# Interface mutations in a minibinder against a mitochondrial inner membrane protease subunit

A tryptophan near the C-terminus of the target, a mitochondrial inner membrane protease subunit from Pancrustacea, marks the hydrophobic patch where the helix of a 68-residue minibinder rests. Elsewhere, the two proteins pair strands through backbone hydrogen bonds. All structures and outcomes described here are computed, not measured.

Target sequence: MNRITNVRIYARKCVGPSMEPTIYSDNIVFAEHLSAQFQKIKRGDIIITQSPFNPKHNICKRVIAIPGDKVRKGFFSQIVPKGHVWLEGDNKYNSFDSWNYGPVPQGLIRGRVVCRIWPLSQIKLLTNSTKSNV

Starting binder: DRVVRIEVEDEDGENFSLVIFADEDDDGKLSITAFFFPGGDDPISDEDRERYFKLVKLLSKLAEEVEI

A model of the two together, with the target as the first chain:
Amino acid sequence: MNRITNVRIYARKCVGPSMEPTIYSDNIVFAEHLSAQFQKIKRGDIIITQSPFNPKHNICKRVIAIPGDKVRKGFFSQIVPKGHVWLEGDNKYNSFDSWNYGPVPQGLIRGRVVCRIWPLSQIKLLTNSTKSNV
Amino acid sequence: DRVVRIEVEDEDGENFSLVIFADEDDDGKLSITAFFFPGGDDPISDEDRERYFKLVKLLSKLAEEVEI
Repeated sequence: MNRITNVRIYARKCVGPSMEPTIYSDNIVFAEHLSAQFQKIKRGDIIITQSPFNPKHNICKRVIAIPGDKVRKGFFSQIVPKGHVWLEGDNKYNSFDSWNYGPVPQGLIRGRVVCRIWPLSQIKLLTNSTKSNV
Repeated sequence: DRVVRIEVEDEDGENFSLVIFADEDDDGKLSITAFFFPGGDDPISDEDRERYFKLVKLLSKLAEEVEI
């Protein structure tokens, strides 16, 4: 999606390390609501969701797996249940995510991150139409 | 009513133009529309850079935090 004319986007200021190197603390990102509203969230999307542990907070993570996908770490594996997504931070060594709290109900998803707009040197489109899905 | 045009270079070296329309309503709520399309070769002008920094200052003030 290279143009958003009929959909309001919103800005969020990012805090924390779990999406490095894709998103750093103090980055500002733009996000849109439509993909969540119409349940069009795909593997590789970066999303903003209500925290399953702290309902007053929103978190931002990458969708690694969607219903029916198998996630595996060592000898542990799980099939993502219907109506849920599996979320992980891009910083594999410092992320509190679905490995900690399990799959997340799709109903908690607030939006999909489209781009990083701050700082100027780091402006980038963050859709999974890039090579990050390889 | 603010309009910001920024030339964006992605990791593959492709240039894109980012045009942002931002409007603040009476409640201080920020309404943003953004366009991405193939960009030119020109670096960001001083005027556009100034507009971008003003927009970011406003967004830093108004944007909610999200935990990553």

Each variant is made from and compared with the baseline, the best design up to that point.

## Ile6→Val/Val66→Pro

Ile6→Val/Val66→Pro is predicted to weaken binding severely, and no reliable complex emerges. In the baseline, binder Ile6 on strand 1 touches target Ile123, while Val66 on strand 4 sits against target Cys14, Ile48 and Cys60 and pairs with the backbone of Lys13 and Val15. Proline lacks an amide hydrogen and probably disrupts that pairing, although the shorter Val6 may contribute.

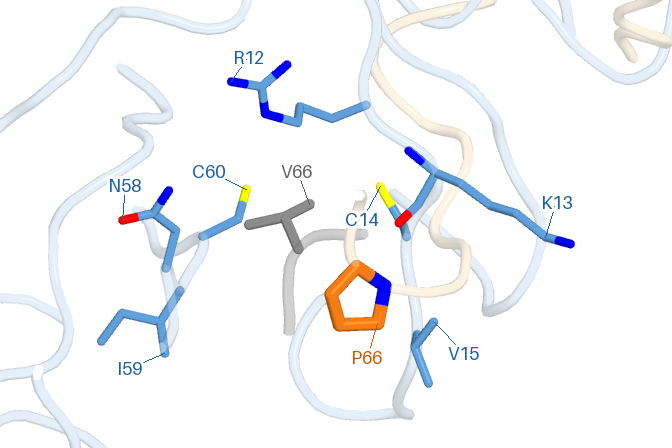
Val66→Pro is overlaid on the baseline pose, with the old side chain gray, the new one orange and target residues, including Lys13, Val15 and Cys60, blue. Throughout, dashed lines are the polar contacts of just the one model drawn; the text counts only contacts that most of the models share.

## Phe36→Tyr/Tyr52→Ile

A large loss of affinity is expected from Phe36→Tyr/Tyr52→Ile, which leaves the binder's placement uncertain. Binder Phe36 on strand 3 normally meets target Val114, Cys115 and Leu125, nonpolar surroundings that may not suit a hydroxyl. The binder's helical Tyr52 lies against target Trp118 and hydrogen-bonds to the backbone of Ile117 and Leu120, which an isoleucine side chain cannot do.

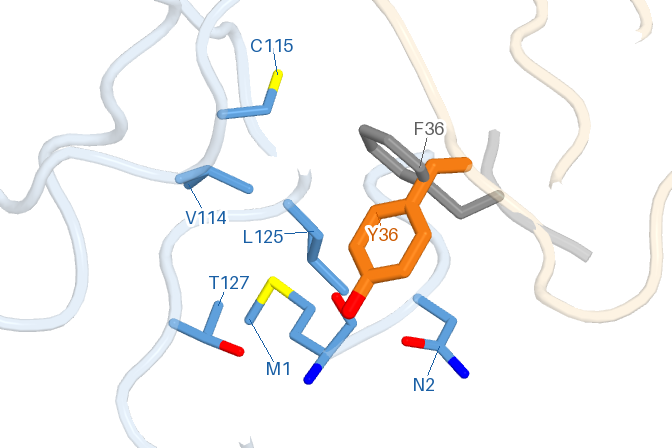
Phe36→Tyr is overlaid on the baseline pose near target Val114, Cys115 and Leu125.

## Phe35→Leu/Tyr52→Leu

Phe35→Leu/Tyr52→Leu greatly weakens predicted binding, with no dependable pose. The binder gives up the strand 3 ring that touches target Thr5, along with the tyrosine beside target Trp118. Leucine remains hydrophobic, so shape or hydrogen bonding is probably what is missing.

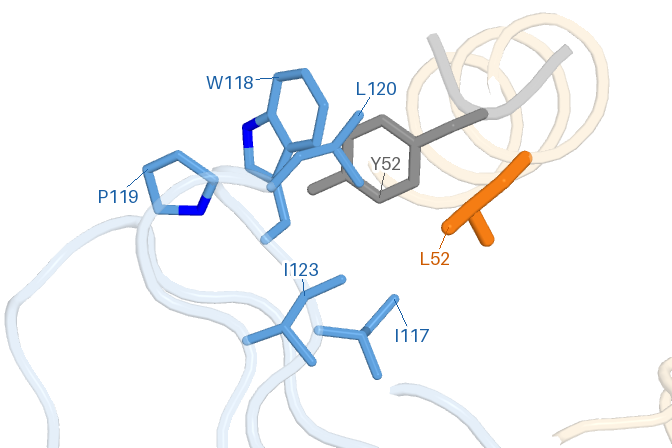
Tyr52→Leu is shown with target Ile117, Trp118 and Leu120.

## Ile32→Leu/Thr33→Ser

Ile32→Leu/Thr33→Ser is predicted to strengthen binding and becomes the baseline. On binder strand 3, Leu32 keeps the backbone bond and packing with target Ile9 but leaves Phe30, and Ser33, like the threonine, only grazes the target. Binder Ala34 gains a backbone bond to target Val7 and contact with Ile9, while binder Glu11 and Arg49 lose target Lys124 and Leu120, respectively. Better strand pairing may explain the gain, but neither mutation is isolated.

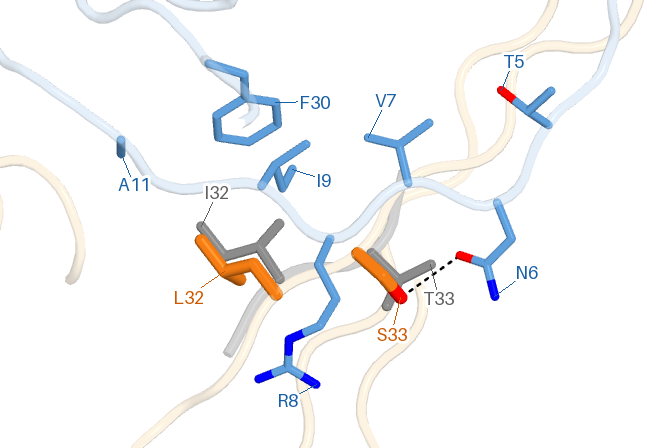
Ile32→Leu/Thr33→Ser appears beside target Val7, Arg8, Ile9 and Phe30.

## Ile6→Pro/Leu59→Ile

With Ile6→Pro/Leu59→Ile, expected affinity falls sharply and the complex is no longer well defined. Proline may distort binder strand 1 where it meets target Ile123. Binder Leu59 contacts target Ala11, Ile28 and Phe30, and β-branched isoleucine may suit both that surface and the helix less well.

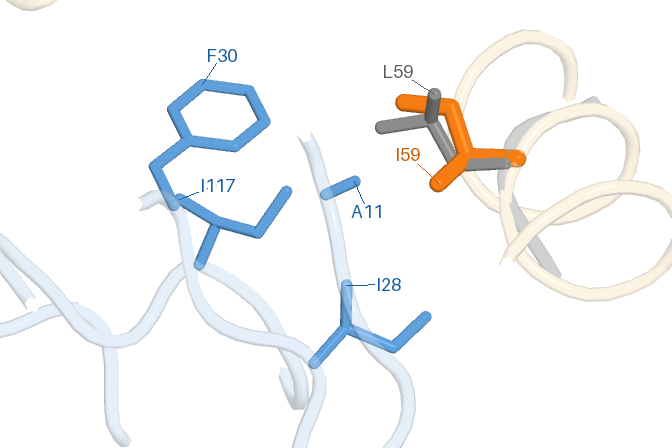
Leu59→Ile is shown among target Ala11, Ile28, Phe30 and Ile117.

## Ile20→Phe/Phe35→Thr

Ile20→Phe/Phe35→Thr is predicted to weaken binding greatly and yields no trustworthy pose. Binder Ile20 on strand 2 rests on target Phe30, where a ring could cause crowding. Threonine also offers much less nonpolar surface than binder Phe35 presents to target Thr5 and Asn6.

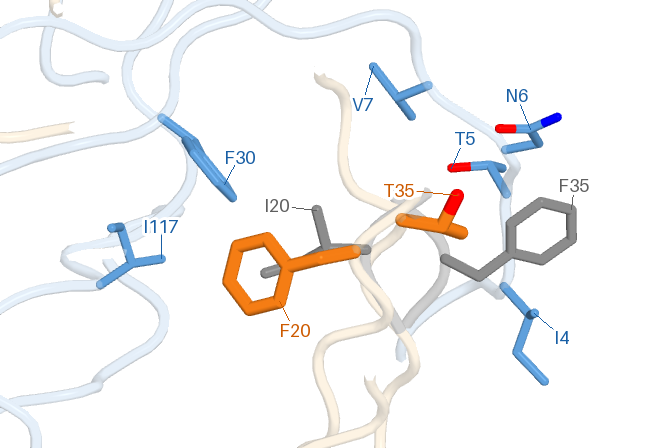
Ile20→Phe/Phe35→Thr is overlaid on the baseline pose with target Thr5, Asn6 and Phe30.

## Leu18→Met/Glu65→Thr

Leu18→Met/Glu65→Thr is expected to enhance affinity, and both mutations are carried forward. On binder strand 2, Leu18 scarcely reaches the target, whereas the longer, flexible methionine settles against target Phe30 and Cys115. On strand 4, Thr65 keeps contact with target Val15 and adds Lys13. Fuller hydrophobic packing and threonine's preference for strands could both help.

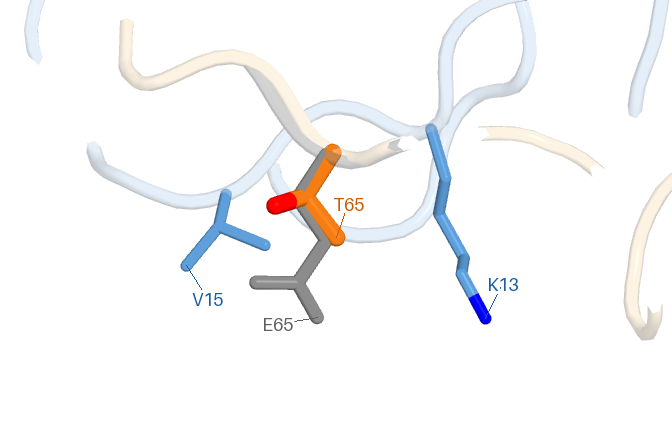
Glu65→Thr appears next to target Lys13 and Val15.

## Val8→Ser/Ile20→Leu

Predicted binding is far weaker for Val8→Ser/Ile20→Leu, which cannot be placed reliably. Binder Val8 on strand 1 touches target Ile123 and Leu125, probably poor partners for a small polar serine. Binder Leu20 may also alter the fit against target Phe30.

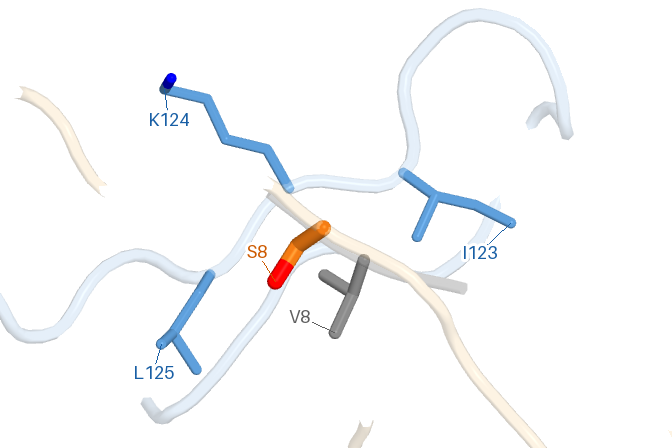
Val8→Ser is shown with target Ile123, Lys124 and Leu125.

## Phe16→Trp/Ser60→Thr

Phe16→Trp/Ser60→Thr is expected to reduce affinity, so the baseline stands. The larger ring on binder strand 2 keeps target Leu125 but loses Met1, and helical Thr60 retains the hydrogen bond to target Lys13. These modest contact changes do not clearly explain the loss.

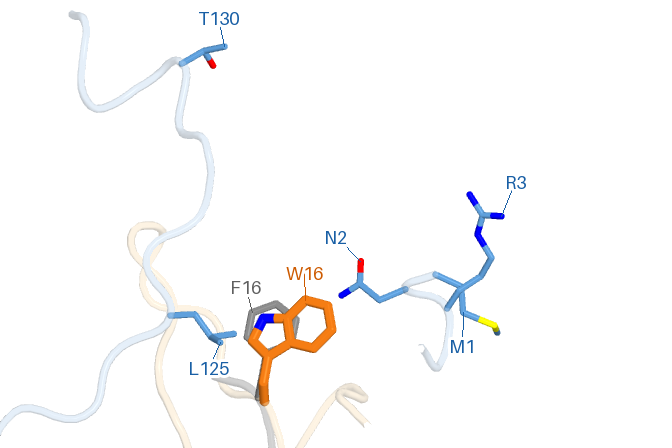
Phe16→Trp appears near target Met1 and Leu125.

## Val8→Leu/Ser60→Gln

Stronger binding is predicted for Val8→Leu/Ser60→Gln, which becomes the baseline. Binder Leu8 keeps target Ile123 and Leu125 and also reaches Lys124, while Gln60 preserves the hydrogen bond to target Lys13. Binder Pro38 gains target Asn2, although binder Phe53 and Ala63 lose target Leu120 and Arg12, respectively. The benefit may come from leucine's extra bulk, glutamine's helix preference or both.

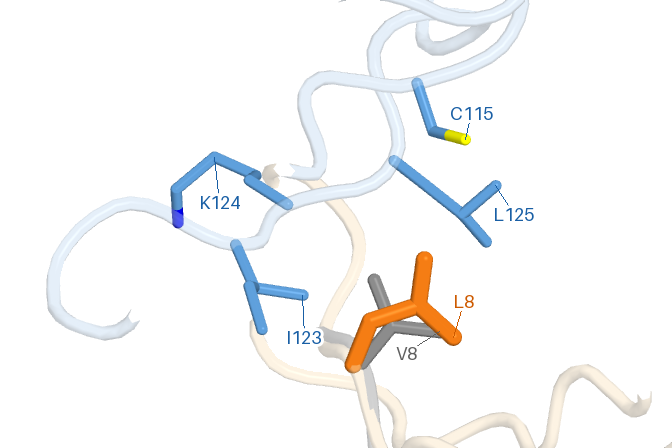
Val8→Leu is shown with target Cys115, Ile123, Lys124 and Leu125.

## Glu11→Asp/Pro38→Glu

Glu11→Asp/Pro38→Glu leaves expected affinity essentially unchanged and is not retained. In a binder loop, Asp11 trades contact with target Asn128 for a salt bridge to Lys124. On strand 3, Glu38 largely loses proline's packing against target Asn2 and Arg3. The effects may cancel, or both may be minor.

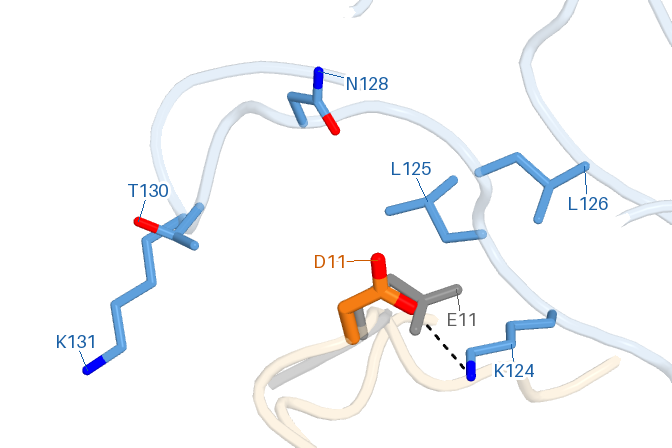
Glu11→Asp appears near target Lys124 and Asn128.

## Tyr52→Arg/Glu67→His

Tyr52→Arg/Glu67→His is predicted to weaken binding drastically. Binder Arg52 only brushes target Ile123, losing tyrosine's packing with Trp118 and Leu120 and its hydrogen bonds to the target backbone. On strand 4, His67 stays paired with target Asn58 and Cys60 while its packing shifts from Ile59 to His57. The contacts make position 52 the likelier cause.

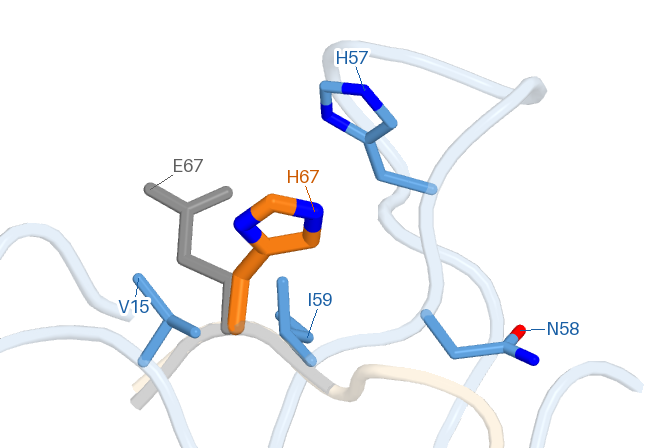
Glu67→His is shown with target His57, Asn58 and Ile59.

## Pro38→Glu/Ile68→Val

Predicted binding holds steady with Pro38→Glu/Ile68→Val, and the baseline stays. Binder Glu38 touches target Met1 instead of Asn2 and Arg3. The binder's terminal Val68 loses target Ile23 and Tyr24 but keeps Cys14, Gly16, Met19 and Cys60. New hydrogen bonding to target Ser18 may offset the smaller side chain.

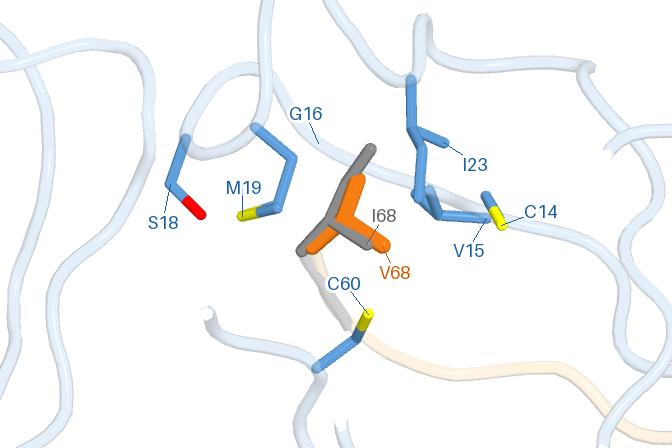
Ile68→Val appears among target Cys14, Ser18, Met19 and Ile23.

## Glu64→Asp/Glu67→Trp

Glu64→Asp/Glu67→Trp has little effect on expected affinity and is not carried forward. The shorter Asp64, in a binder loop, loses the salt bridge to target Arg12, and binder Trp67 meets target Val15 and His57 instead of Ile59. Both positions keep their backbone hydrogen bonds, which may matter more here than the side chains.

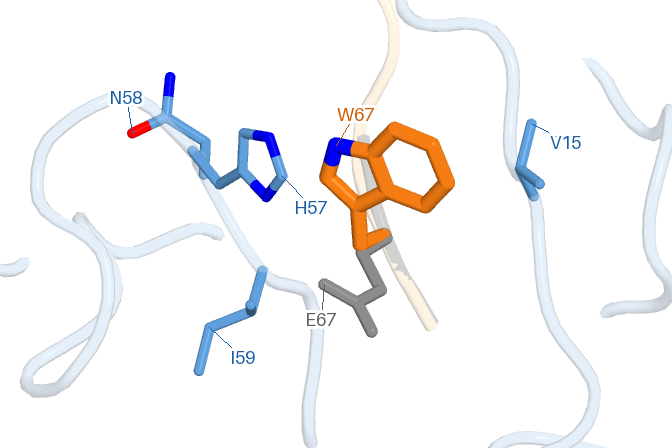
Glu67→Trp is shown beside target Val15, His57, Asn58 and Ile59.

## Ala34→Arg/Tyr52→Leu

Ala34→Arg/Tyr52→Leu is expected to reduce affinity steeply, leaving no credible pose. Leucine again removes the ring and hydroxyl of binder Tyr52. Arginine may add to the problem by placing bulk and charge where binder strand 3 pairs with target Val7.

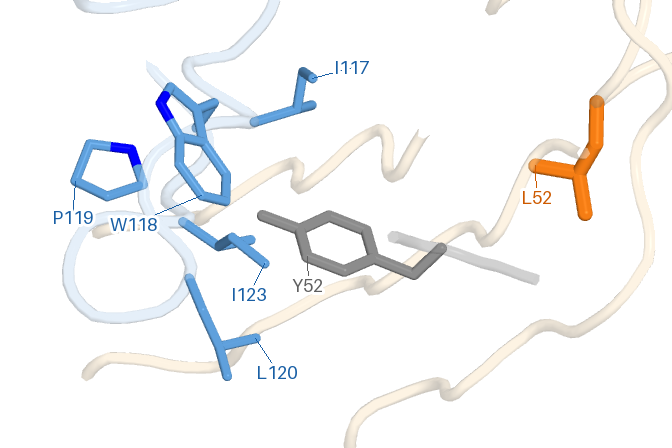
Tyr52→Leu is overlaid on the baseline pose near target Ile117, Trp118 and Leu120.

## Glu9→Leu/Ile68→Leu

Much weaker binding is predicted for Glu9→Leu/Ile68→Leu, whose placement is unresolved. Binder Glu9 on strand 1 pairs with the backbone of target Leu125, and binder Ile68 nestles among target Cys14, Met19 and Ile23. Given the neutral variant containing Val68, this pocket may prefer β-branching, but losing Glu9 could equally be responsible.

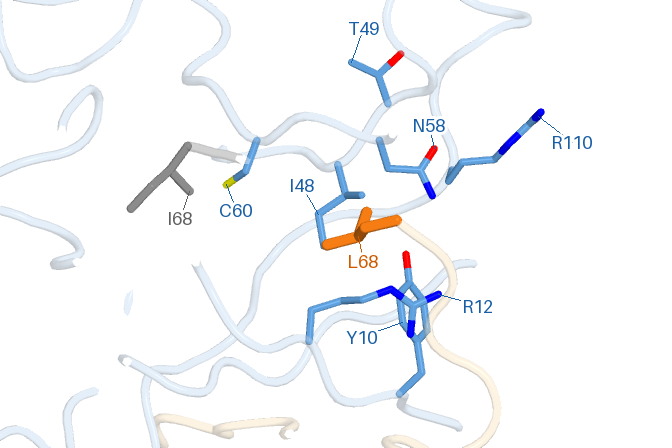
Ile68→Leu is overlaid on the baseline pose with target Arg12, Ile48, Asn58 and Cys60.

## Ala34→Ser/Ala63→Glu

Ala34→Ser/Ala63→Glu causes a large drop in expected affinity, with no convincing complex. Binder Ala34 pairs with target Val7, while the binder's loop residue Ala63 touches target Ala11 and hydrogen-bonds to Lys13. One or both sites may be too confined for a larger, more polar side chain.

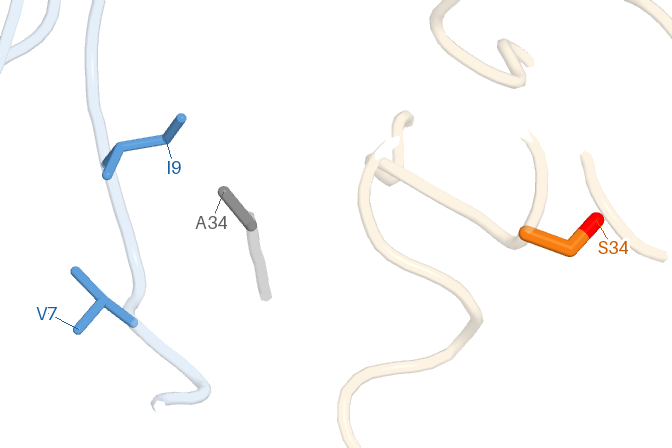
Ala34→Ser is overlaid on the baseline pose beside target Val7 and Ile9.

## Val8→Leu/Leu18→Met/Ile32→Leu/Thr33→Ser/Ser60→Gln/Glu65→Thr

The best design combines these mutations. It has a confidently modelled interface and is predicted to bind much more strongly than the starting binder.

Final binder: DRVVRIELEDEDGENFSMVIFADEDDDGKLSLSAFFFPGGDDPISDEDRERYFKLVKLLQKLAETVEI

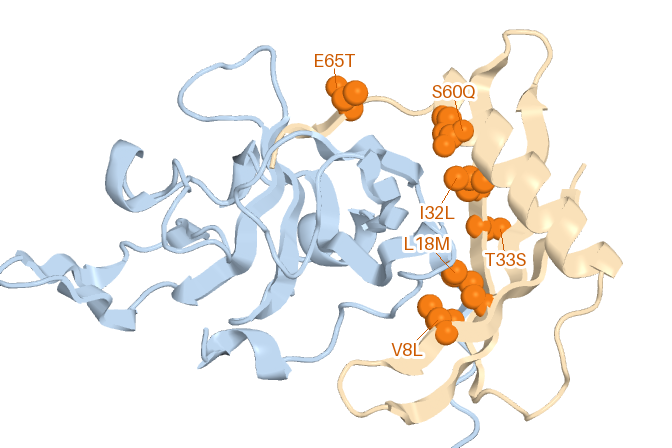
The final complex shows the target in pale blue and the binder in pale orange, with side chains that differ from the start as orange spheres.

## What the target wants from a binder

The predictions favor backbone pairing supported by closely fitted hydrophobic side chains, although paired mutations make each single-position preference an inference. Binder residues 32, 34 and 36 pair with target Ile9, Val7 and Thr5, binder residue 9 with target Leu125, and the binder's tail with target Lys13, Val15, Asn58 and Cys60.

On the binder, the predictions favor tyrosine at 52, supplying both a ring and a hydroxyl beside target Trp118. They also favor Ile6 and Leu8 against target Ile123; Met18, Ile20 and Leu59 around target Phe30; phenylalanine at 35 and 36; alanine at 34 and 63; and β-branched residues at 65, 66 and 68. Binder positions 11, 38, 64 and 67 appear more permissive.

The predictions argue against replacing binder Tyr52, putting proline at strand positions 6 or 66, and introducing polar or bulky groups at snug nonpolar contacts.